# Pairing a nanobody with a strand of ribosomal protein bL21

An exposed β-strand poses a problem of fit: its backbone offers hydrogen bonds, but a partner can reach them only if its side chains suit the surrounding mix of polar and greasy groups. Here the strand belongs to large ribosomal subunit protein bL21 from Spirochaetia, and the binder is a nanobody. Every structure and binding outcome described here is a computational prediction, not a measurement.

Target sequence: MTVMQAVIQVGGKQYRVAQDTVFFAELTGTEPGKDLTINEVLSVSGNGQIKVGQPFLSGASVTAKVVEEVKGPKIVGVFYRTKKHNHRKWGHRQSYHKLQVTSIKA

Starting nanobody: EVQLVESGGGVVQPGGSLRLSCAASGFTVRSGAMYWYRQAAGIERELIAAIYSSGSTDYVDSVKGRFTISRDNSENTMYLQMNSLRAEDTGLYYCARKLIILFPGYDEDDFDSWGQGTLVTVSS

Folding the sequences together gives this model.
């Protein structure tokens, strides 16, 4: 028995996920509190099997709950000590949806 | 500071039962997937059971129907009920937490936490 994993594409980015993986994607069209179904599944592995799509596996899907909208991490000083005196509070943080994978259908 | 502490291991006769506990601190047991592994002498640690935040479960075929994974959110504890024990179930049993957090453009963060294990010996 191995943990089932999938490689999915969301917002032009790829993520390797298992059930309960938390990931952050660009804002989806789905509101927080709702489920997002992801049909762009590149591969599924686990239970002694590997299935790979060309580019996507037909019939495969991953469901994720859209938990909330959050700001991503700021870029805080690119260098250790030389940049810590130049931290600023006015920086911009990109918004993301926090998602948690609830199921993987192979 | 995540901690996992297993207990409930011991010596039991074939056909007997044990209930293992995995007391958790530093996180909520319902927040993500949790696992039971076992390690017999001379063998790599094997995954035997999983419980997910949804409450769904998975088992390796060799324990299916005999073992039941569960959790108690009020006690922040995961359990493994082991029935109809066999000599081949002898080993060190570990609970584990796996939480993967992914951001675009950043390295993936794996949060694997393990207990120290509890010994189960099935012998006549």
């Amino acid at each position: 028995m191995t943990v089932m994993q999938a490689v999915i594409q969301v917002g032009g980015k790829q993520y390797r996920v298992a059930q309960d993986t938390v990931f952050f994607a660009e804002l989806t069209g789905t509101e927080p509190g709702k489920d997002l179904t992801i049909n762009e599944v590149l591969s599924v592995s686990g239970n002694g099997q590997i299935k790979v799509g060309q580019p996507f596996l037909s019939g495969a899907s991953v469901t994720a709950k859209v938990v909330e909208e959050v700001k991503g991490p700021k870029i805080v000083g690119v260098f250790y000590r030389t940049k810590k005196h130049n931290h600023r509070k006015w920086g911009h943080r990109q918004s993301y949806h926090k998602l948690q994978v609830t199921s993987i259908k192979a | 500071e995540v901690q996992l502490v297993e207990s409930g291991g011991g010596v039991v006769q074939p056909g007997g039962s044990l209930r293992l506990s995995c007391a958790a601190s530093g996180f909520t047991v319902r927040s993500g997937a949790m696992y039971w592994y076992r390690q017999a002498a001379g063998i790599e640690r094997e995954l035997i059971a999983a419980i997910y935040s949804s409450g769904s479960t998975d088992y390796v075929d060799s324990v299916k129907g005999r073992f039941t994974i569960s959790r108690d959110n009020s006690e922040n504890t995961m359990y493994l009920q082991m029935n109809s024990l066999r000599a081949e179930d002898t080993g060190l049993y570990y609970c584990a937490r796996k939480l993967i957090i992914l951001f675009p453009g950043y390295d993936e963060d794996d949060f694997d936490s393990w207990g120290q294990g509890t010994l189960v010996t099935v012998s006549s």

Numbering runs sequentially along each chain, without an antibody scheme. In the starting model, Ile100 and Leu102 of the binder's CDR3 pair backbone to backbone with the target's Val22 and Phe24. CDR1 and CDR2 gather around the target's Gln19 and Asp20, while binder Leu47, Asp58 and Val60 meet the target's Met1.

## The CDR3 strand and its neighbouring loops

Trial 1, I101Y/L102I, underperforms the starting design in silico. Binder Ile101 originally rests on the target's Phe24, while Leu102 lies against the target's Tyr15, Thr21 and Phe23. The variant has no reliable placement. A bulky ring or a shifted branch point could disturb the paired strand, but the two effects cannot be separated here.

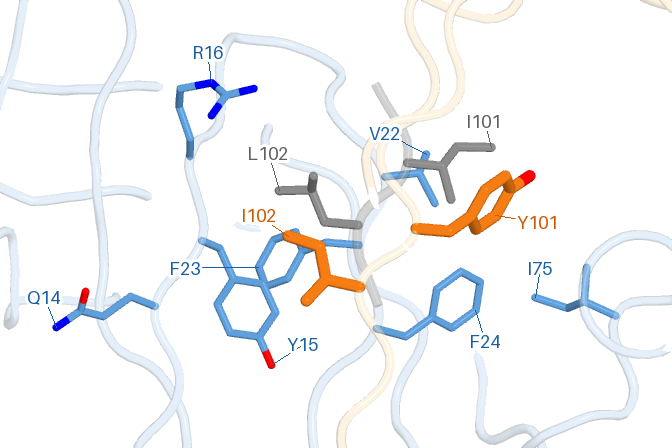
I101Y/L102I, with old side chains in gray, new ones in orange and target residues, including Tyr15, Phe23 and Phe24, in blue. Throughout, dashed lines are the polar contacts of just the one model drawn; only those that persist from model to model count as bonds in the text.

Trial 2 puts S31T/A33R into CDR1 and is predicted to diminish binding. Beforehand, binder Ser31 makes a backbone hydrogen bond to the target's Gln100, and Ala33 makes one to the target's Asp20. Arginine looks a natural partner for aspartate, but the docking becomes uncertain, perhaps because so long a side chain cannot fit where a methyl group sits.

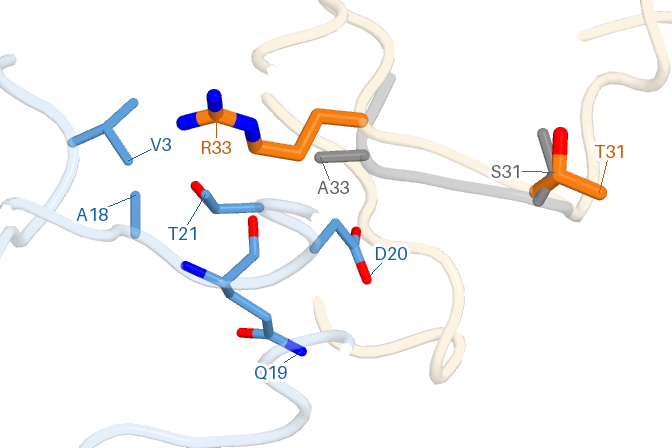
S31T/A33R with the target's Val3, Gln19 and Asp20.

In trial 3, S53Y/P104F is predicted to destabilize the complex. Binder Ser53 hydrogen-bonds to the target's Asp20, and Pro104 nestles against the target's Lys13, Phe24 and Tyr96. With aromatic rings at both positions, no dependable arrangement emerges. Losing either the compact hydrogen-bond donor or proline's backbone restraint could be responsible.

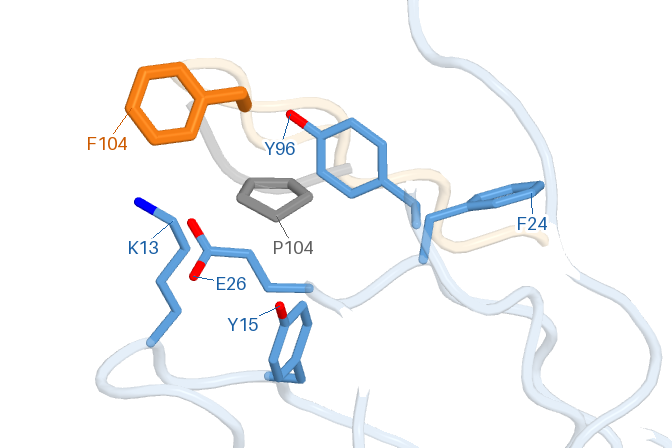
P104F with the target's Lys13, Phe24 and Tyr96.

Trial 4, G32N/L102I, outperforms the start in silico and becomes the best design so far. Binder Asn32 only grazes the target's Asp20, as glycine does. Ile102 keeps leucine's backbone pairing and its packing against the target's Tyr15, Thr21 and Phe23, so the contacts do not explain the gain. Since isoleucine is accepted here, I101Y becomes the likelier liability in trial 1.

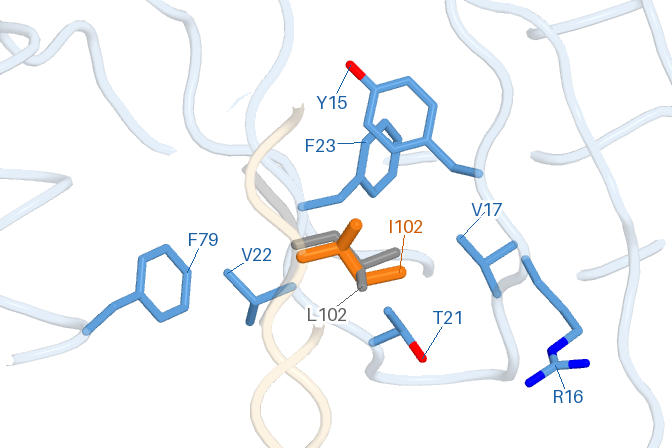
L102I with the target's Tyr15, Thr21 and Phe23.

With A33K/I100L, trial 5 is predicted to diminish binding sharply. The binder's Ala33 and Ile100 lie against the target's Asp20 and Thr21 respectively, and their replacements leave the nanobody without a clear position. Lysine may crowd the site as arginine might, while leucine removes a β-branch, a feature that generally favors strand geometry.

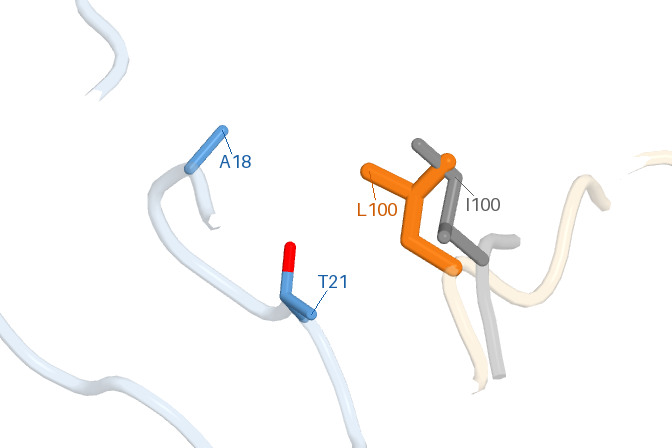
I100L with the target's Ala18 and Thr21.

Trial 6, I100T/D109E, leaves predicted binding about the same and is not carried forward. Binder Thr100, β-branched like isoleucine, preserves both the contact with the target's Thr21 and the backbone bond to its Val22. Glu109 reaches the target's Tyr80, whereas the shorter aspartate has no lasting partner, but the added contact brings no net benefit.

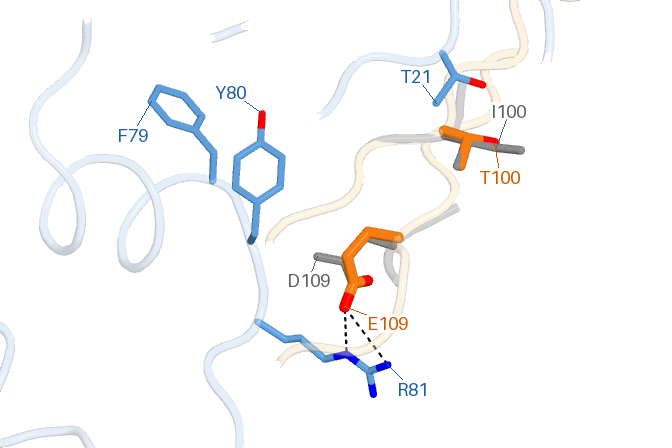
I100T/D109E with the target's Thr21, Phe79, Tyr80 and Arg81.

## Along the target's stretch from Gln19 to Phe24

Trial 7 changes CDR2 with Y52N/S56M and underperforms badly in silico. In the best design so far, binder Tyr52 leans on the target's Gln19, which Ser56 just brushes. The variant cannot be placed with confidence. Asparagine may be a poor substitute for a broad ring against that amide, although methionine's extra length could also interfere.

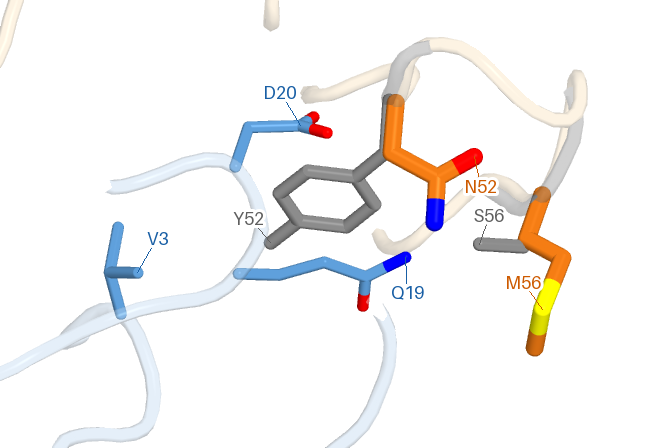
Y52N/S56M laid onto the earlier design's pose, with the target's Val3, Gln19 and Asp20.

I100E/I101V, in trial 8, is predicted to destabilize the complex severely. The two binder isoleucines contact the target's Thr21 and Val22, and no convincing model forms without them. Glutamate brings a charge beside the paired backbone, where shedding water is probably costly, and valine offers less hydrophobic surface.

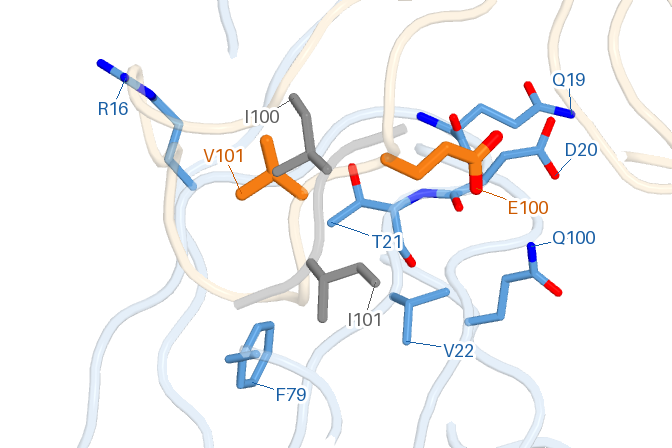
I100E/I101V overlaid on the earlier design's pose, with the target's Asp20, Thr21 and Val22.

Trial 9 introduces S31D/I102F and is predicted to diminish binding greatly. Binder Ser31 lightly touches the target's Gln100, while Ile102 fits among the target's Tyr15, Thr21 and Phe23. The variant's position is unresolved. A rigid phenyl ring may overfill that space, and aspartate adds negative charge to a loop already near the target's Asp20.

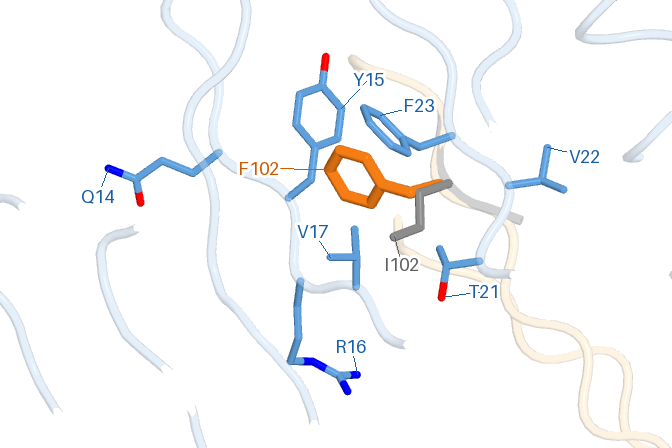
I102F with the target's Tyr15, Val17, Thr21 and Phe23.

In trial 10, I100S/Y106W underperforms by a wide margin in silico. Binder Ile100 sits on the target's Thr21 within the strand pairing, whereas Tyr106 has no consistent partner. The model no longer settles, possibly because serine gives up packing and strand preference, or because tryptophan's bulk disturbs the loop.

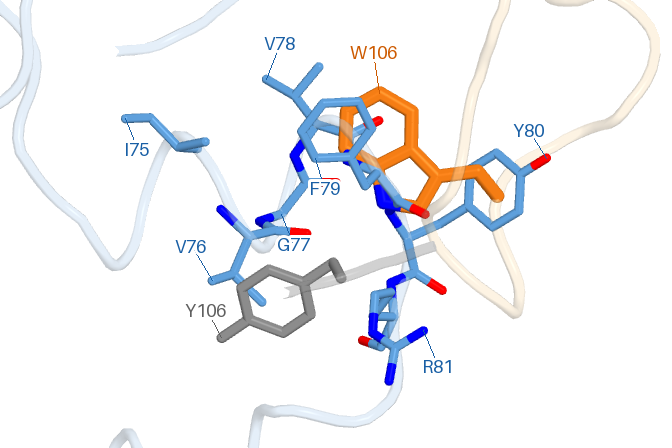
Y106W laid onto the earlier design's pose, with target residues Ile75 through Arg81.

Trial 11, Y52W/D109E, is predicted to destabilize the complex markedly. Binder Tyr52 covers the target's Gln19, Asp109 holds no regular contact, and the variant yields no trustworthy docking. Because D109E is tolerated in trial 6, suspicion falls on tryptophan, suggesting that an aromatic ring alone is not enough at position 52.

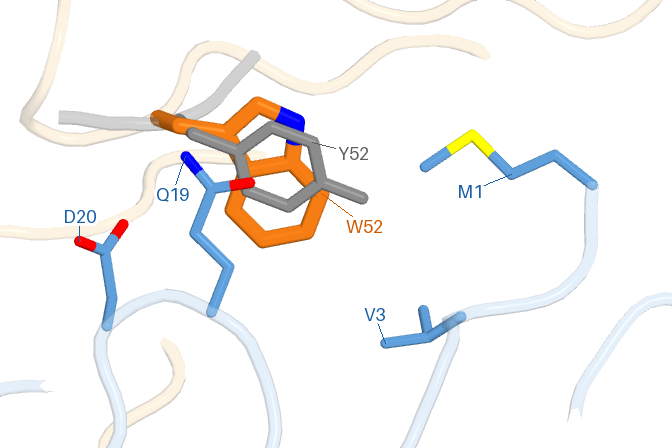
Y52W with the target's Met1, Val3, Gln19 and Asp20.

For A33L/I102V in trial 12, predicted binding diminishes steeply. The changes enlarge the binder residue facing the target's Asp20 and shrink the one facing its Tyr15 and Phe23, leaving the placement doubtful. Leucine may press a greasy group against the carboxylate, while valine may fall short of the aromatic rings.

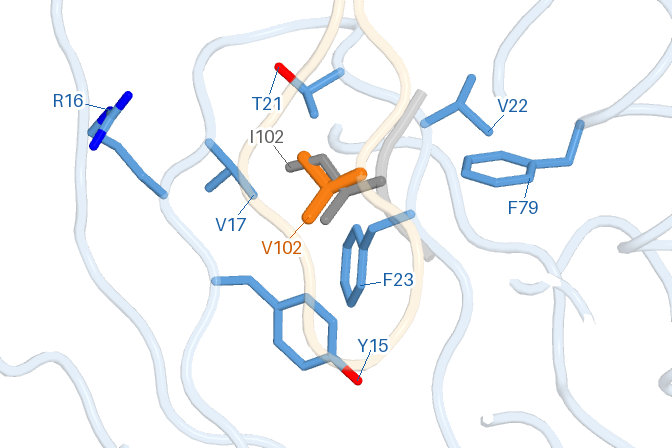
I102V with the target's Tyr15, Thr21 and Phe23.

Trial 13, A33R/S56W, heavily underperforms in silico. Large side chains replace binder Ala33 and Ser56 beside the target's Asp20 and Gln19, and again no credible complex results. Arginine, lysine and leucine at position 33 all accompany losses, which points to limited room, although each comes with a second change.

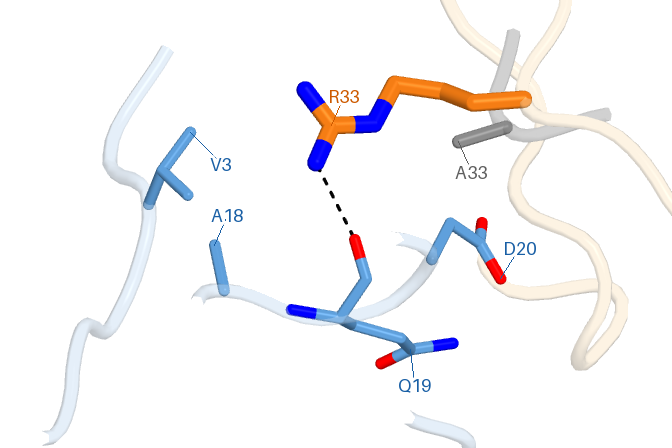
A33R with the target's Val3, Ala18, Gln19 and Asp20.

## The CDR3 loop and the rim of the site

Trial 14, I100T/Y106E, is predicted to boost binding substantially, and both changes join G32N/L102I in the best design so far. Binder Thr100 retains the contact with the target's Thr21 and the backbone bond to its Val22. Glu106 skims the target's His85, where tyrosine has no steady partner, and binder Ser56 gains a hydrogen bond to the target's Gln19.

An acid may suit this basic stretch of the target, which includes Arg81 and Lys83, though Glu106 forms no modelled salt bridge. The neutral result with I100T in trial 6 hints that Y106E matters, but neither change is tested alone.

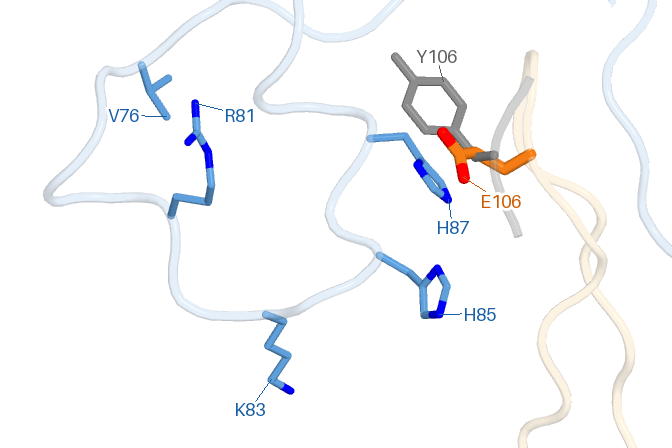
Y106E with the target's Arg81, Lys83, His85 and His87.

Against this design, S31T/Y52H in trial 15 is predicted to destabilize the complex strongly. Binder Ser31 has a backbone bond to the target's Gln100 and Tyr52 rests on its Gln19, but the variant is too uncertain to assign contacts. Histidine joins asparagine and tryptophan in suggesting that tyrosine's particular size and shape matter.

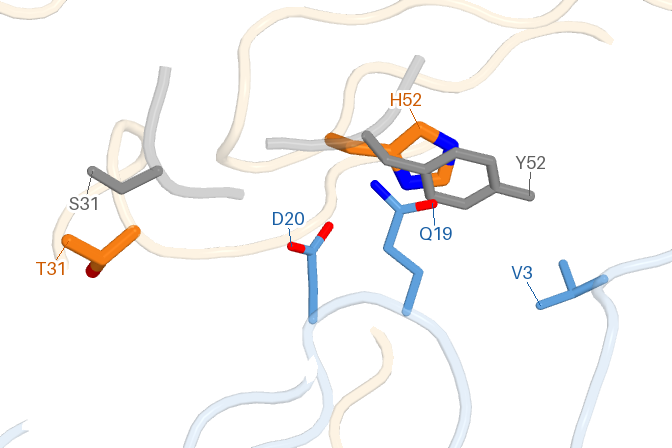
S31T/Y52H with the target's Val3, Gln19 and Asp20.

Trial 16, T100V/I102L, underperforms drastically in silico. These binder positions pair with the target's Val22 and Phe24, and the variant finds no secure placement. Valine swaps threonine's hydroxyl for a methyl, and leucine merely restores the starting residue, so the contacts do not explain a loss this large. A β-branch at position 100 is evidently no guarantee.

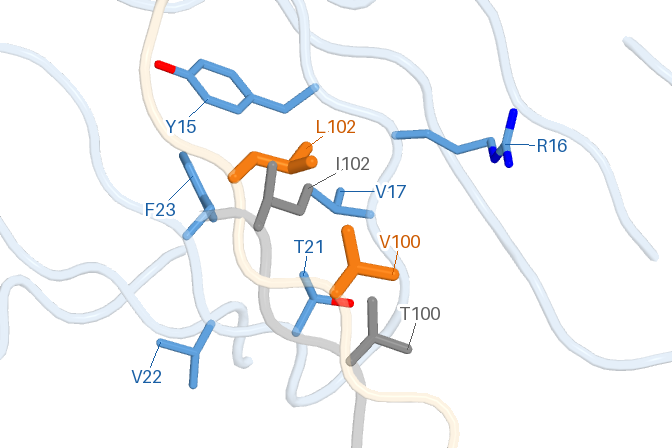
T100V/I102L with the target's Tyr15, Thr21, Val22 and Phe23.

In trial 17, N32G/D58E is predicted to diminish binding. Binder Gly32 makes only glancing contact with the target's Asp20 and Gln100, and Glu58 lies on the target's Met1 as aspartate does. Binder Ser54 even gains a hydrogen bond to the target's Gln19. Nothing in these contacts accounts for the decline, though glycine might loosen CDR1.

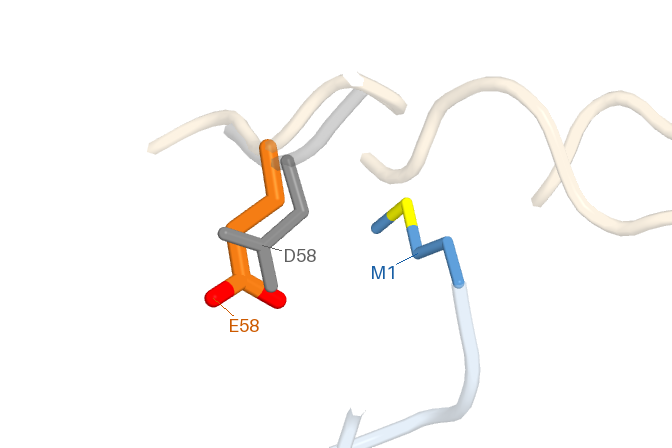
D58E with the target's Met1.

Trial 18, S31T/Y35F, is predicted to stabilize the complex, and both changes are kept. Binder Thr31 maintains the backbone bond to the target's Gln100, Phe35 stays against its Val3, and binder Phe103 gains contact with the target's Ile75. A ring without a hydroxyl may better suit the nonpolar valine, but the credit cannot be divided. Threonine's acceptance suggests that its partner changes drive the losses in trials 2 and 15.

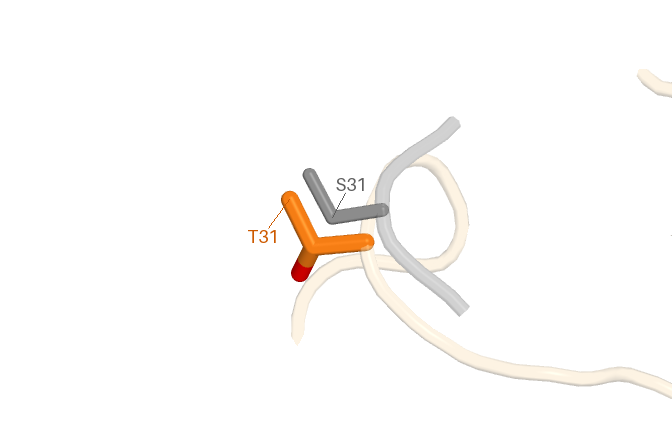
S31T, with no target residue near enough to be drawn.

## The interface as a whole

The best design overall carries S31T/G32N/Y35F/I100T/L102I/Y106E and far outperforms the start in silico, with a confidently modelled interface.

Final nanobody: EVQLVESGGGVVQPGGSLRLSCAASGFTVRTNAMFWYRQAAGIERELIAAIYSSGSTDYVDSVKGRFTISRDNSENTMYLQMNSLRAEDTGLYYCARKLTIIFPGEDEDDFDSWGQGTLVTVSS

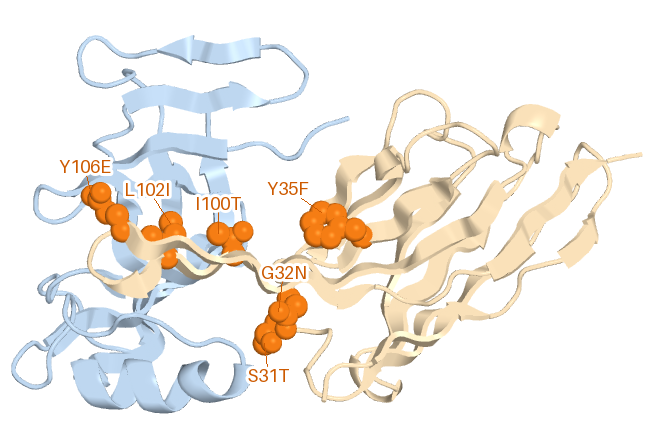
The whole final complex, with the target in pale blue, the binder in pale orange and side chains that differ from the start as orange spheres.

The predictions favor a CDR3 strand paired with the target's Val22 and Phe24, with threonine at binder position 100 and isoleucines at 101 and 102. Beyond it, binder Phe103 and Pro104 supply hydrophobic packing against the target's Ile75 and Trp90. The loop then turns acidic: alongside Glu106, Asp107 hydrogen-bonds to the target's His85, and Asp109 forms a salt bridge with its Lys83.

Around the target's Gln19 and Asp20, the favored binder keeps a small Ala33, the ring of Tyr52 and hydrogen-bonding serines at 53 and 56. Its Phe35 covers the target's Val3, and its Leu47, Asp58 and Val60 meet the target's Met1.

The predictions discourage bulk at binder positions 33, 53 and 56, replacing Tyr52, and a larger or smaller side chain at 102. Because every change comes paired with another, these remain inferences, but they suggest preserving a close fit along the strand and placing added negative charge in the loop facing the target's basic stretch.